Biochemist: The target is an SsgA family sporulation/cell division regulator from Nocardioides.

Target sequence: MDARGRSVELPAGLRYDPLDPWAVEIAFGRTGEEVRWLIGRELLMVGRTDPVGEGDVLVSPSIDERGRASVILELCSPSGRLIAQLSTRELTAFLDRTVAAVPPGTEQVDLDRLVAALVSASE

Starting minibinder: SKRPPVIEFYFPDAEENPGLVYALVLVRLTILEATREFAEAMARIMAEALPPDYYVEMVEINGRIDFYVRRRPR

Here is the predicted structure of the unmutated complex.
């Protein structure tokens, strides 16, 4: 069995909002018709070295076809199940930027700022 | 200004939210199980990410949908 005919290499967007500091969003596709997933930031951090899962998401370390470190995301929904493989180096660069914005362990520091930002964003 | 750079294509709120952290990463995506409608949506997404001379072909065999990336002849 060979799954190579079932996989496509494409760009995906990673997004981290410091006002929802526990989660990372990954998106596939164009505006208005994209498929999006929320994944725990800690799950992504740990999953680079140890297989971990929470709910409908499994994150595990792997190696790509060229022997480089990679991360496998298995994402489930009622409509389907997919696997996304991405570079550990690229994921780490993104996660380091999220750590600079919100260090781990500080995610619950300012509920008043969160509320104020949500009110402003809804205007 | 809905003709955005690639990041605005995925996250249209990027310019309005300067505190957000973004990255564009290359992903190898495999669909394991899908309703027909989800598979069709994913095929469209895959096709939009491909160079113009490439397309996505969906093949259904024994209730399983496989995706192939193919290149048109020159």
């Amino acid at each position: 069995m060979d799954a190579r005919g079932r996989s496509v290499e494409l760009p995906a967007g990673l997004r981290y909002d410091p006002l929802d500091p526990w989660a990372v969003e990954i998106a596939f596709g164009r505006t208005g018709e994209e498929v999006r997933w929320l994944i725990g930031r800690e799950l992504l951090m740990v999953g680079r070295t140890d297989p971990v899962g929470e709910g409908d998401v499994l994150v595990s370390p792997s190696i790509d076809e060229r022997g480089r470190a990679s991360v496998i995301l298995e994402l489930c929904s009622p409509s389907g199940r997919l696997i996304a493989q991405l570079s550990t180096r690229e994921l780490t660069a993104f996660l380091d930027r999220t750590v600079a914005a919100v260090p781990p362990g500080t995610e619950q520091v300012d509920l008043d700022r969160l509320v104020a930002a949500l009110v402003s964003a809804s205007e | 200004s809905k003709r955005p750079p690639v990041i605005e294509f995925y996250f249209p709120d990027a310019e309005e939210n300067p505190g957000l952290v973004y990255a564009l990463v290359l992903v190898r995506l495999t669909i394991l199980e899908a309703t027909r409608e989800f598979a069709e949506a994913m095929a469209r997404i895959m096709a939009e990410a491909l160079p113009p001379d490439y397309y996505v072909e969906m093949v259904e065999i024994n209730g399983r949908i496989d995706f192939y990336v193919r290149r048109r002849p020159r």

Structural biologist: All the structures and binding outcomes here are computer predictions, not measurements.

Biochemist: The first step is F11Y in the binder. What does it do?

Structural biologist: F11 sits in a loop against the target's G13, L14, R15 and A27. With tyrosine, predicted binding is unchanged. The ring still meets G13 and R15, and the added hydroxyl apparently offers no net gain, so the starting design remains the current lead.

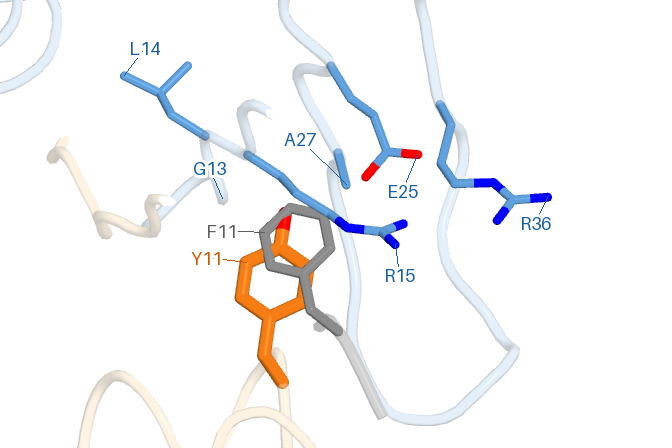
Binder mutation F11Y, with the old side chain in gray, the new one in orange, and target residues including G13, L14, R15 and A27 in blue. Throughout, dashed lines are the polar contacts of just the one model drawn; only those that persist from model to model count as bonds in the text.

Biochemist: And Y10S, next door?

Structural biologist: Y10 touches the target's P11 and G29 and hydrogen-bonds to the P11 backbone. Serine comes out level in the prediction. It trades those contacts for a hydrogen bond to target R36, which may offset the loss of the ring. Y10 stays.

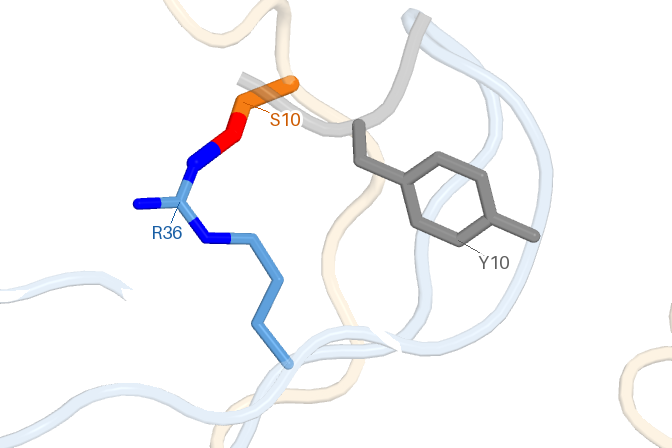
Y10S beside target R36, with the old binder superimposed on the new pose.

Biochemist: What about L29E, in the binder's first strand?

Structural biologist: L29 pairs its backbone with target V8, and its side chain nestles among target L10, F28, L82 and A84. Predicted binding is sharply reduced, and no reliable bound arrangement emerges. Burying a charge among those nonpolar residues is probably too costly, so leucine is retained.

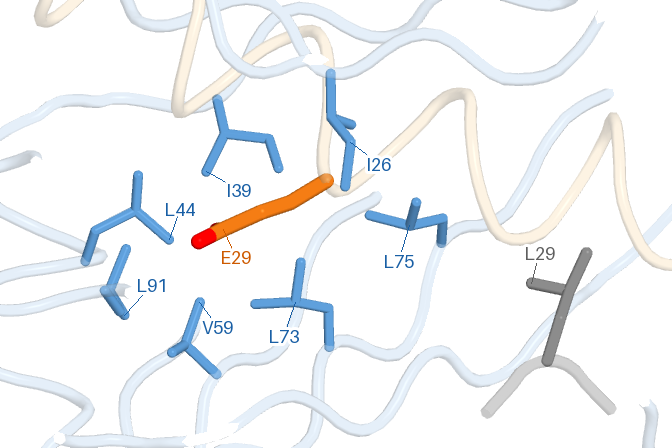
The L29E variant overlaid on the earlier design's pose, with target residues including I26, I39, L73 and L75.

Biochemist: How does V21L fare?

Structural biologist: V21, in the same strand, pairs with the backbone of target Y16 and contacts Y16, F94, R97 and T98. The mutation is computed to be neutral and is not adopted. Leucine keeps all those contacts, suggesting that the site has room for a slightly larger aliphatic group.

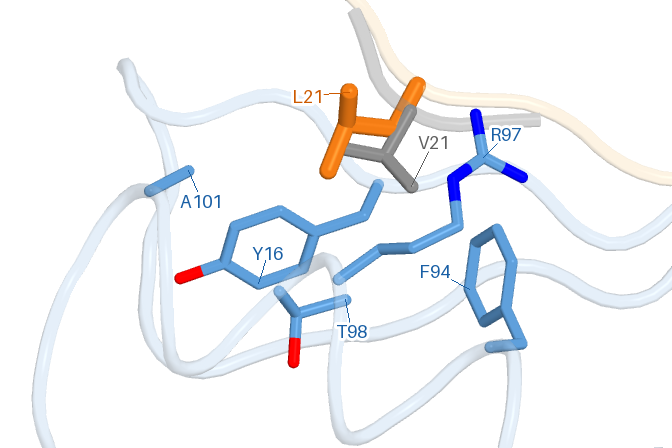
V21L among target Y16, F94, R97, T98 and A101.

Biochemist: What happens with A41Q, in the binder's helix?

Structural biologist: A41 has no consistent contact with the target. With glutamine, the modelled interface improves. The longer side chain reaches target V35, probably adding contact surface where alanine falls short. This variant becomes the current lead.

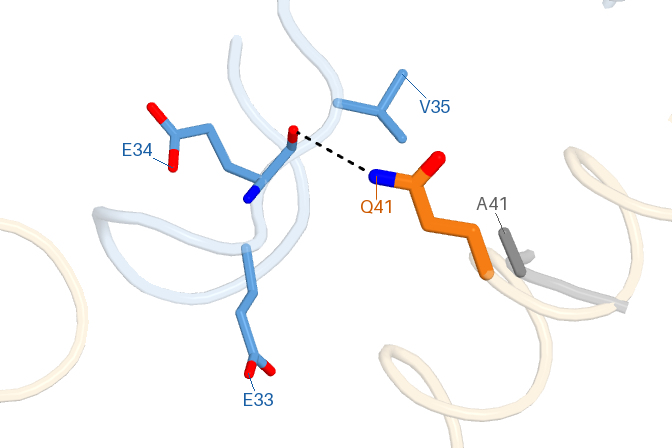
A41Q near target E33, E34 and V35.

Biochemist: Back in the first strand, what does T30F do?

Structural biologist: T30 makes a backbone hydrogen bond with target I83. Predicted binding stays about the same. Phenylalanine preserves that bond and rests against target S7 and I83, but the extra contact seems to be worth little. The current lead keeps threonine.

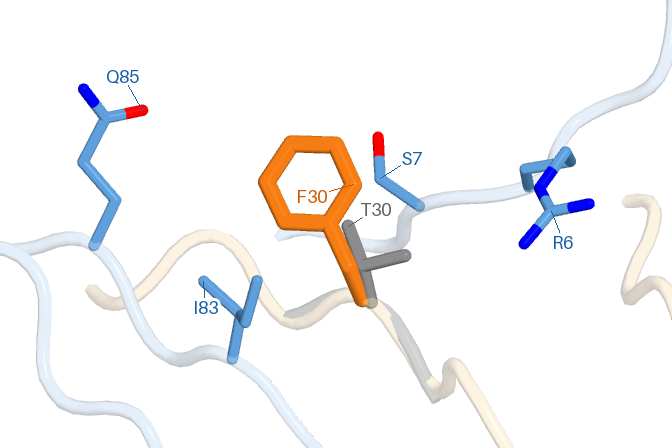
T30F with target R6, S7, I83 and Q85.

Biochemist: Suppose position 41 changes again, with Q41Y?

Structural biologist: Q41 lies against target V35. Tyrosine comes out behind in the prediction. It still touches V35, but binder I45 loses its contact there, and binder R28 and E33 loosen their contacts with target E9 and R81, respectively. The bulky ring may shift its surroundings, so Q41 stays.

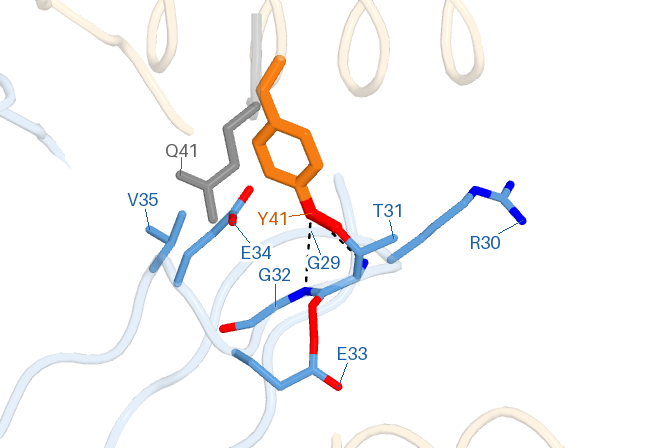
Q41Y alongside the target segment from G29 to V35.

Biochemist: What is the effect of L32E?

Structural biologist: L32, at the end of the first strand, pairs with the backbone of target R81 and leans on R81 and I83. The mutation is computed to be favorable. Glutamate keeps the pairing and forms a salt bridge with R81, so complementary charge probably suits this spot better than a nonpolar group. Contacts also shift elsewhere, with binder L50 reaching target V8 and binder F38 leaving target L82. L32E joins A41Q in the current lead.

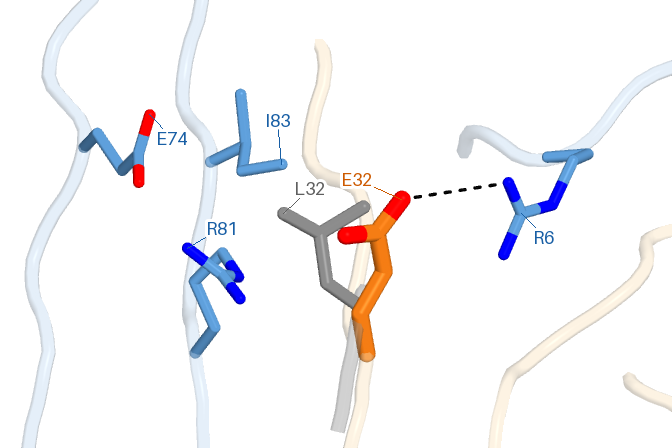
L32E with target R6, E74, R81 and I83.

Biochemist: And V27R, on that same strand?

Structural biologist: V27 pairs with the backbone of target L10 and fits against L10, A12 and F28. The arginine variant is expected to be a far weaker binder, and it cannot be placed on the target with confidence. A long, charged side chain is likely a poor match for this hydrophobic patch. Valine is kept.

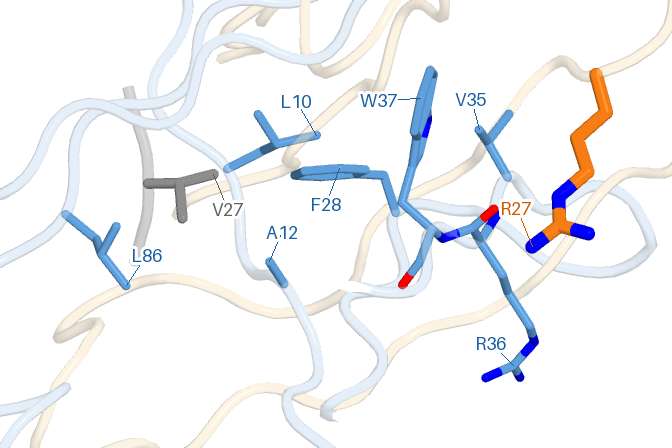
The V27R variant overlaid on the earlier design's pose, with target residues including L10, A12, F28 and W37.

Biochemist: What comes of F9L?

Structural biologist: F9 is a loop residue touching target G29 and R30. The prediction shows essentially no change. Leucine stays against R30 and makes backbone hydrogen bonds with target T31, so the aromatic ring appears dispensable. The current lead stands.

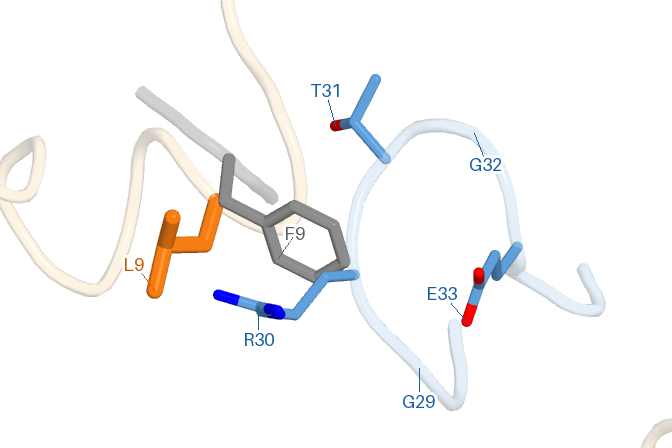
F9L beside the target loop from G29 to E33.

Biochemist: How about T30L?

Structural biologist: In the current lead, T30 touches target R6, hydrogen-bonds to its backbone and pairs with target I83. With leucine, the modelled interface deteriorates severely, leaving no dependable picture of the complex. Losing the hydroxyl is a tempting explanation, but phenylalanine also lacks it and is tolerated in an earlier lead. The contacts don't settle the cause, and T30 stays.

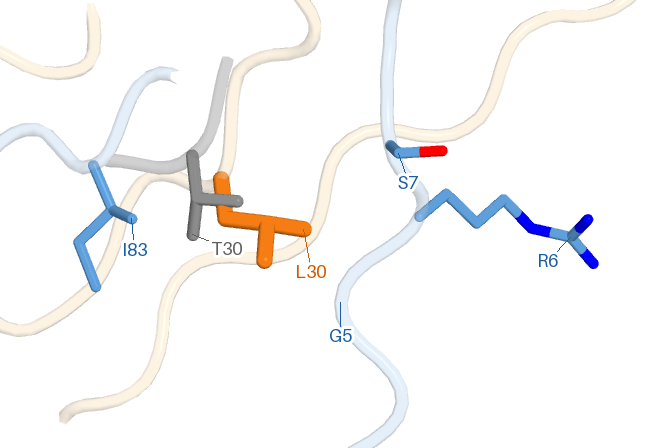
T30L with target G5, R6, S7 and I83.

Biochemist: Returning to position 9, what does F9D do?

Structural biologist: Again it replaces a ring lying against target G29 and R30. Predicted binding is improved. Aspartate keeps the R30 contact, adds a salt bridge to it and makes backbone hydrogen bonds with target T31. Leucine makes similar T31 bonds without benefit, which points to the charge as the likely reason. F9D is carried forward with A41Q and L32E.

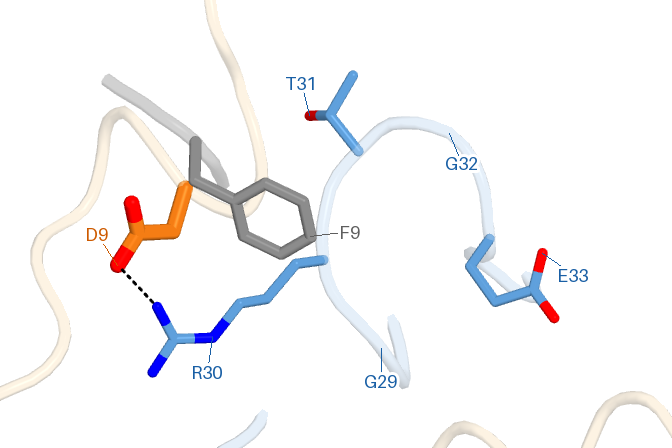
F9D next to target G29, R30, T31, G32 and E33.

Biochemist: What does the step to T30E bring?

Structural biologist: T30 still contacts target R6 and pairs with target I83. The variant comes out neither ahead nor behind in the prediction. Glutamate retains both interactions, touches target S7 and forms a salt bridge with R6, but binder D66 loses its own bridge to that arginine. One charge pair may simply replace another, and the mutation is set aside.

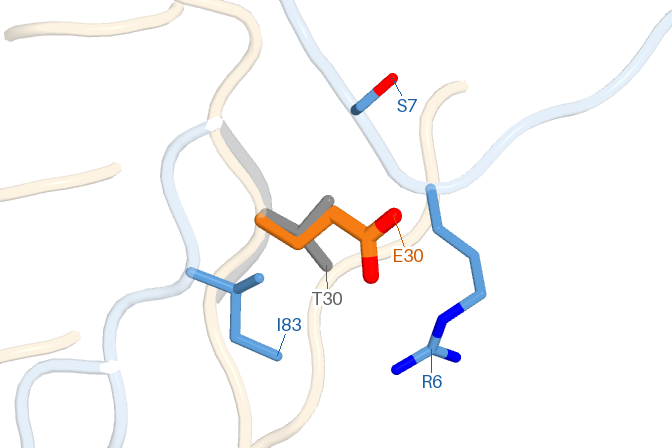
T30E near target R6, S7 and I83.

Biochemist: And S1Q, at the binder's N-terminus?

Structural biologist: S1 only grazes target R30. Predicted binding is unaffected. Glutamine finds no lasting contact, presumably because this end lies at the fringe of the interface. Serine remains.

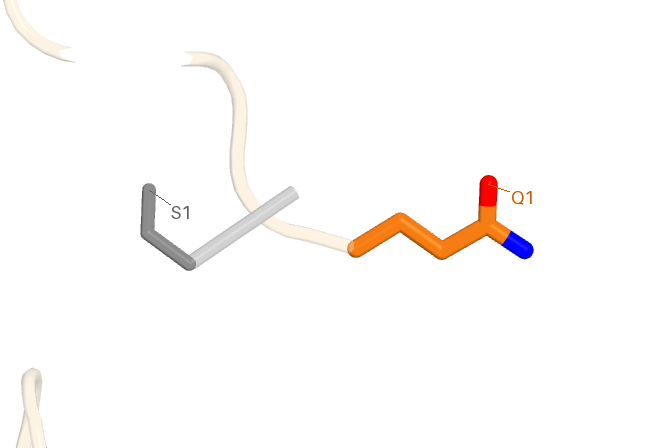
S1Q, with the old binder superimposed on the new pose and no target residue near enough to draw.

Biochemist: What about reversing a binder charge with E33R?

Structural biologist: Binder E33, in a loop, forms a salt bridge with target R81. The reversal is computed to be neutral, even though it puts a positive charge near R81. Perhaps solvent screens the repulsion while binder E32 continues to engage that arginine. The current lead is unaltered.

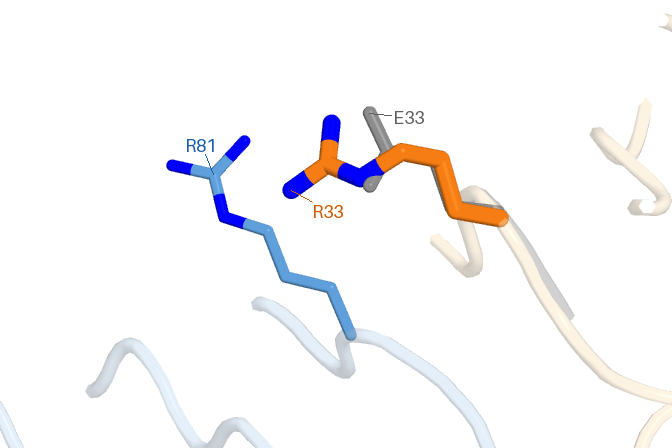
E33R beside target R81.

Biochemist: And removing that charge with E33Q?

Structural biologist: The same bridge to target R81 is at stake, and predicted binding is again unchanged. Glutamine only brushes target S79, G80 and R81. Taken together, the two variants suggest that this bridge contributes little, though the current lead keeps E33.

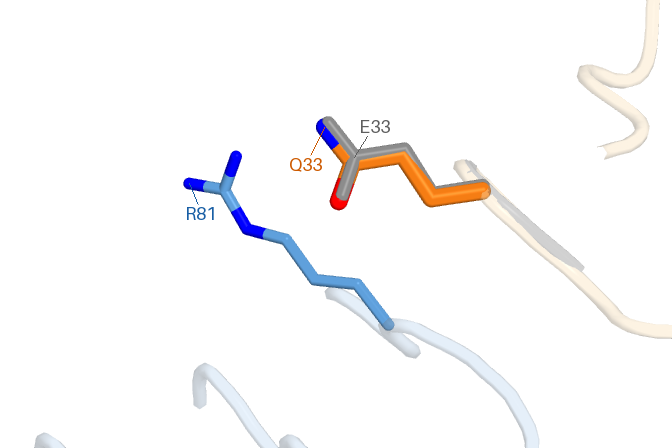
E33Q beside target R81.

Biochemist: How does Y22F compare?

Structural biologist: Y22, in the first strand, lies against target R15 and has a backbone hydrogen bond to target R97. The modelled interface holds steady overall. Phenylalanine preserves both interactions, so the hydroxyl seems unnecessary, although binder D13 and L20 lose their contacts with R15. The mutation is not taken up.

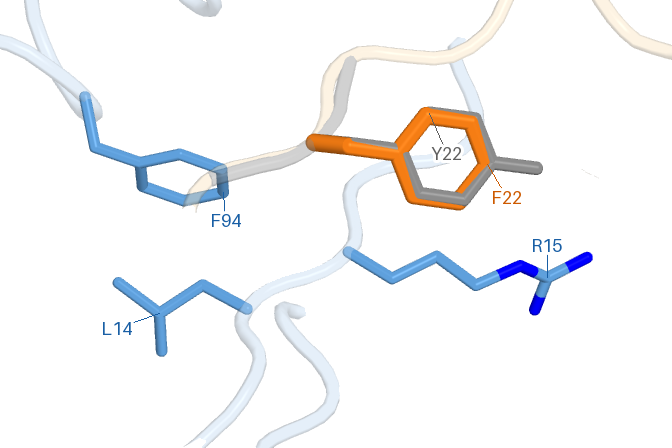
Y22F with target L14, R15 and F94.

Biochemist: What happens with L29F?

Structural biologist: L29 occupies the patch formed by target L10, F28, L82 and A84 while pairing with target V8. Phenylalanine is computed to be unfavorable, though less drastically than glutamate. It keeps the pairing and most contacts but loses F28, and binder T30 and E32 lose interactions with target R6. Shape probably matters here as well as hydrophobicity, so L29 stays.

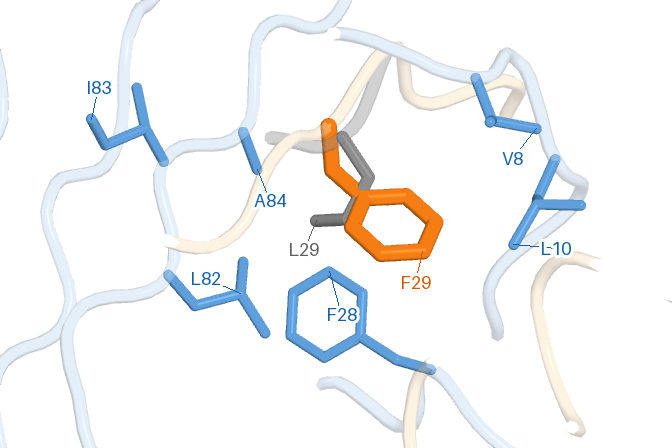
L29F among target V8, L10, F28, L82, I83 and A84.

Biochemist: And F67L, in the binder's third strand?

Structural biologist: F67 has just a backbone hydrogen bond to target R6. The leucine variant is expected to be a stronger binder and becomes the current lead. Yet L67 hardly reaches R6, and binder D9, L20 and V21 lose interactions with target T31, Y16 and T98, respectively. The contacts don't explain the gain.

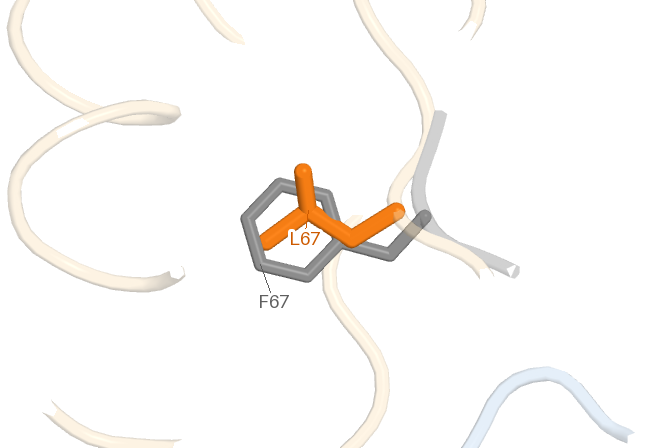
F67L, with no target residue close enough to be shown.

Biochemist: Which design comes out best overall?

Structural biologist: The one combining F9D, L32E, A41Q and F67L. Its predicted binding is greatly improved over the start, and its interface is modelled with confidence.

Its sequence: SKRPPVIEDYFPDAEENPGLVYALVLVRLTIEEATREFAEQMARIMAEALPPDYYVEMVEINGRIDLYVRRRPR

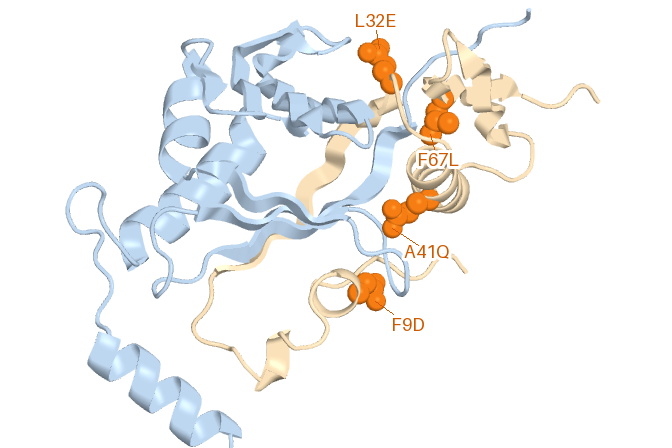
The whole final complex, with the target in pale blue, the binder in pale orange, and the side chains introduced by F9D, L32E, A41Q and F67L as orange spheres.

Biochemist: So what does this target want from a binder?

Structural biologist: The predictions favor a binder strand, from V21 to E32, whose backbone pairs with the target's V8 to Y16 strand and, along its later part, with target R81 to Q85. Binder V27 and L29 appear to be its hydrophobic anchors, facing target L10 and F28. Binder position 21 accepts valine or leucine, and position 22 either tyrosine or phenylalanine.

Around that core, the predictions favor acidic side chains at binder positions 9 and 32. In the final model, D9 pairs with target R30, and E32 with target R81 and R6. They also prefer glutamine to alanine or tyrosine at binder position 41, against target V35, and leucine to phenylalanine at 67, for unclear reasons. A salt bridge is no guarantee of a gain, since adding one at binder position 30 or removing one at 33 makes little computed difference.

The changes to avoid in the binder, by these predictions, are a charge in the hydrophobic core, as in V27R or L29E, a bulky aromatic ring at 29 or 41, and leucine at 30.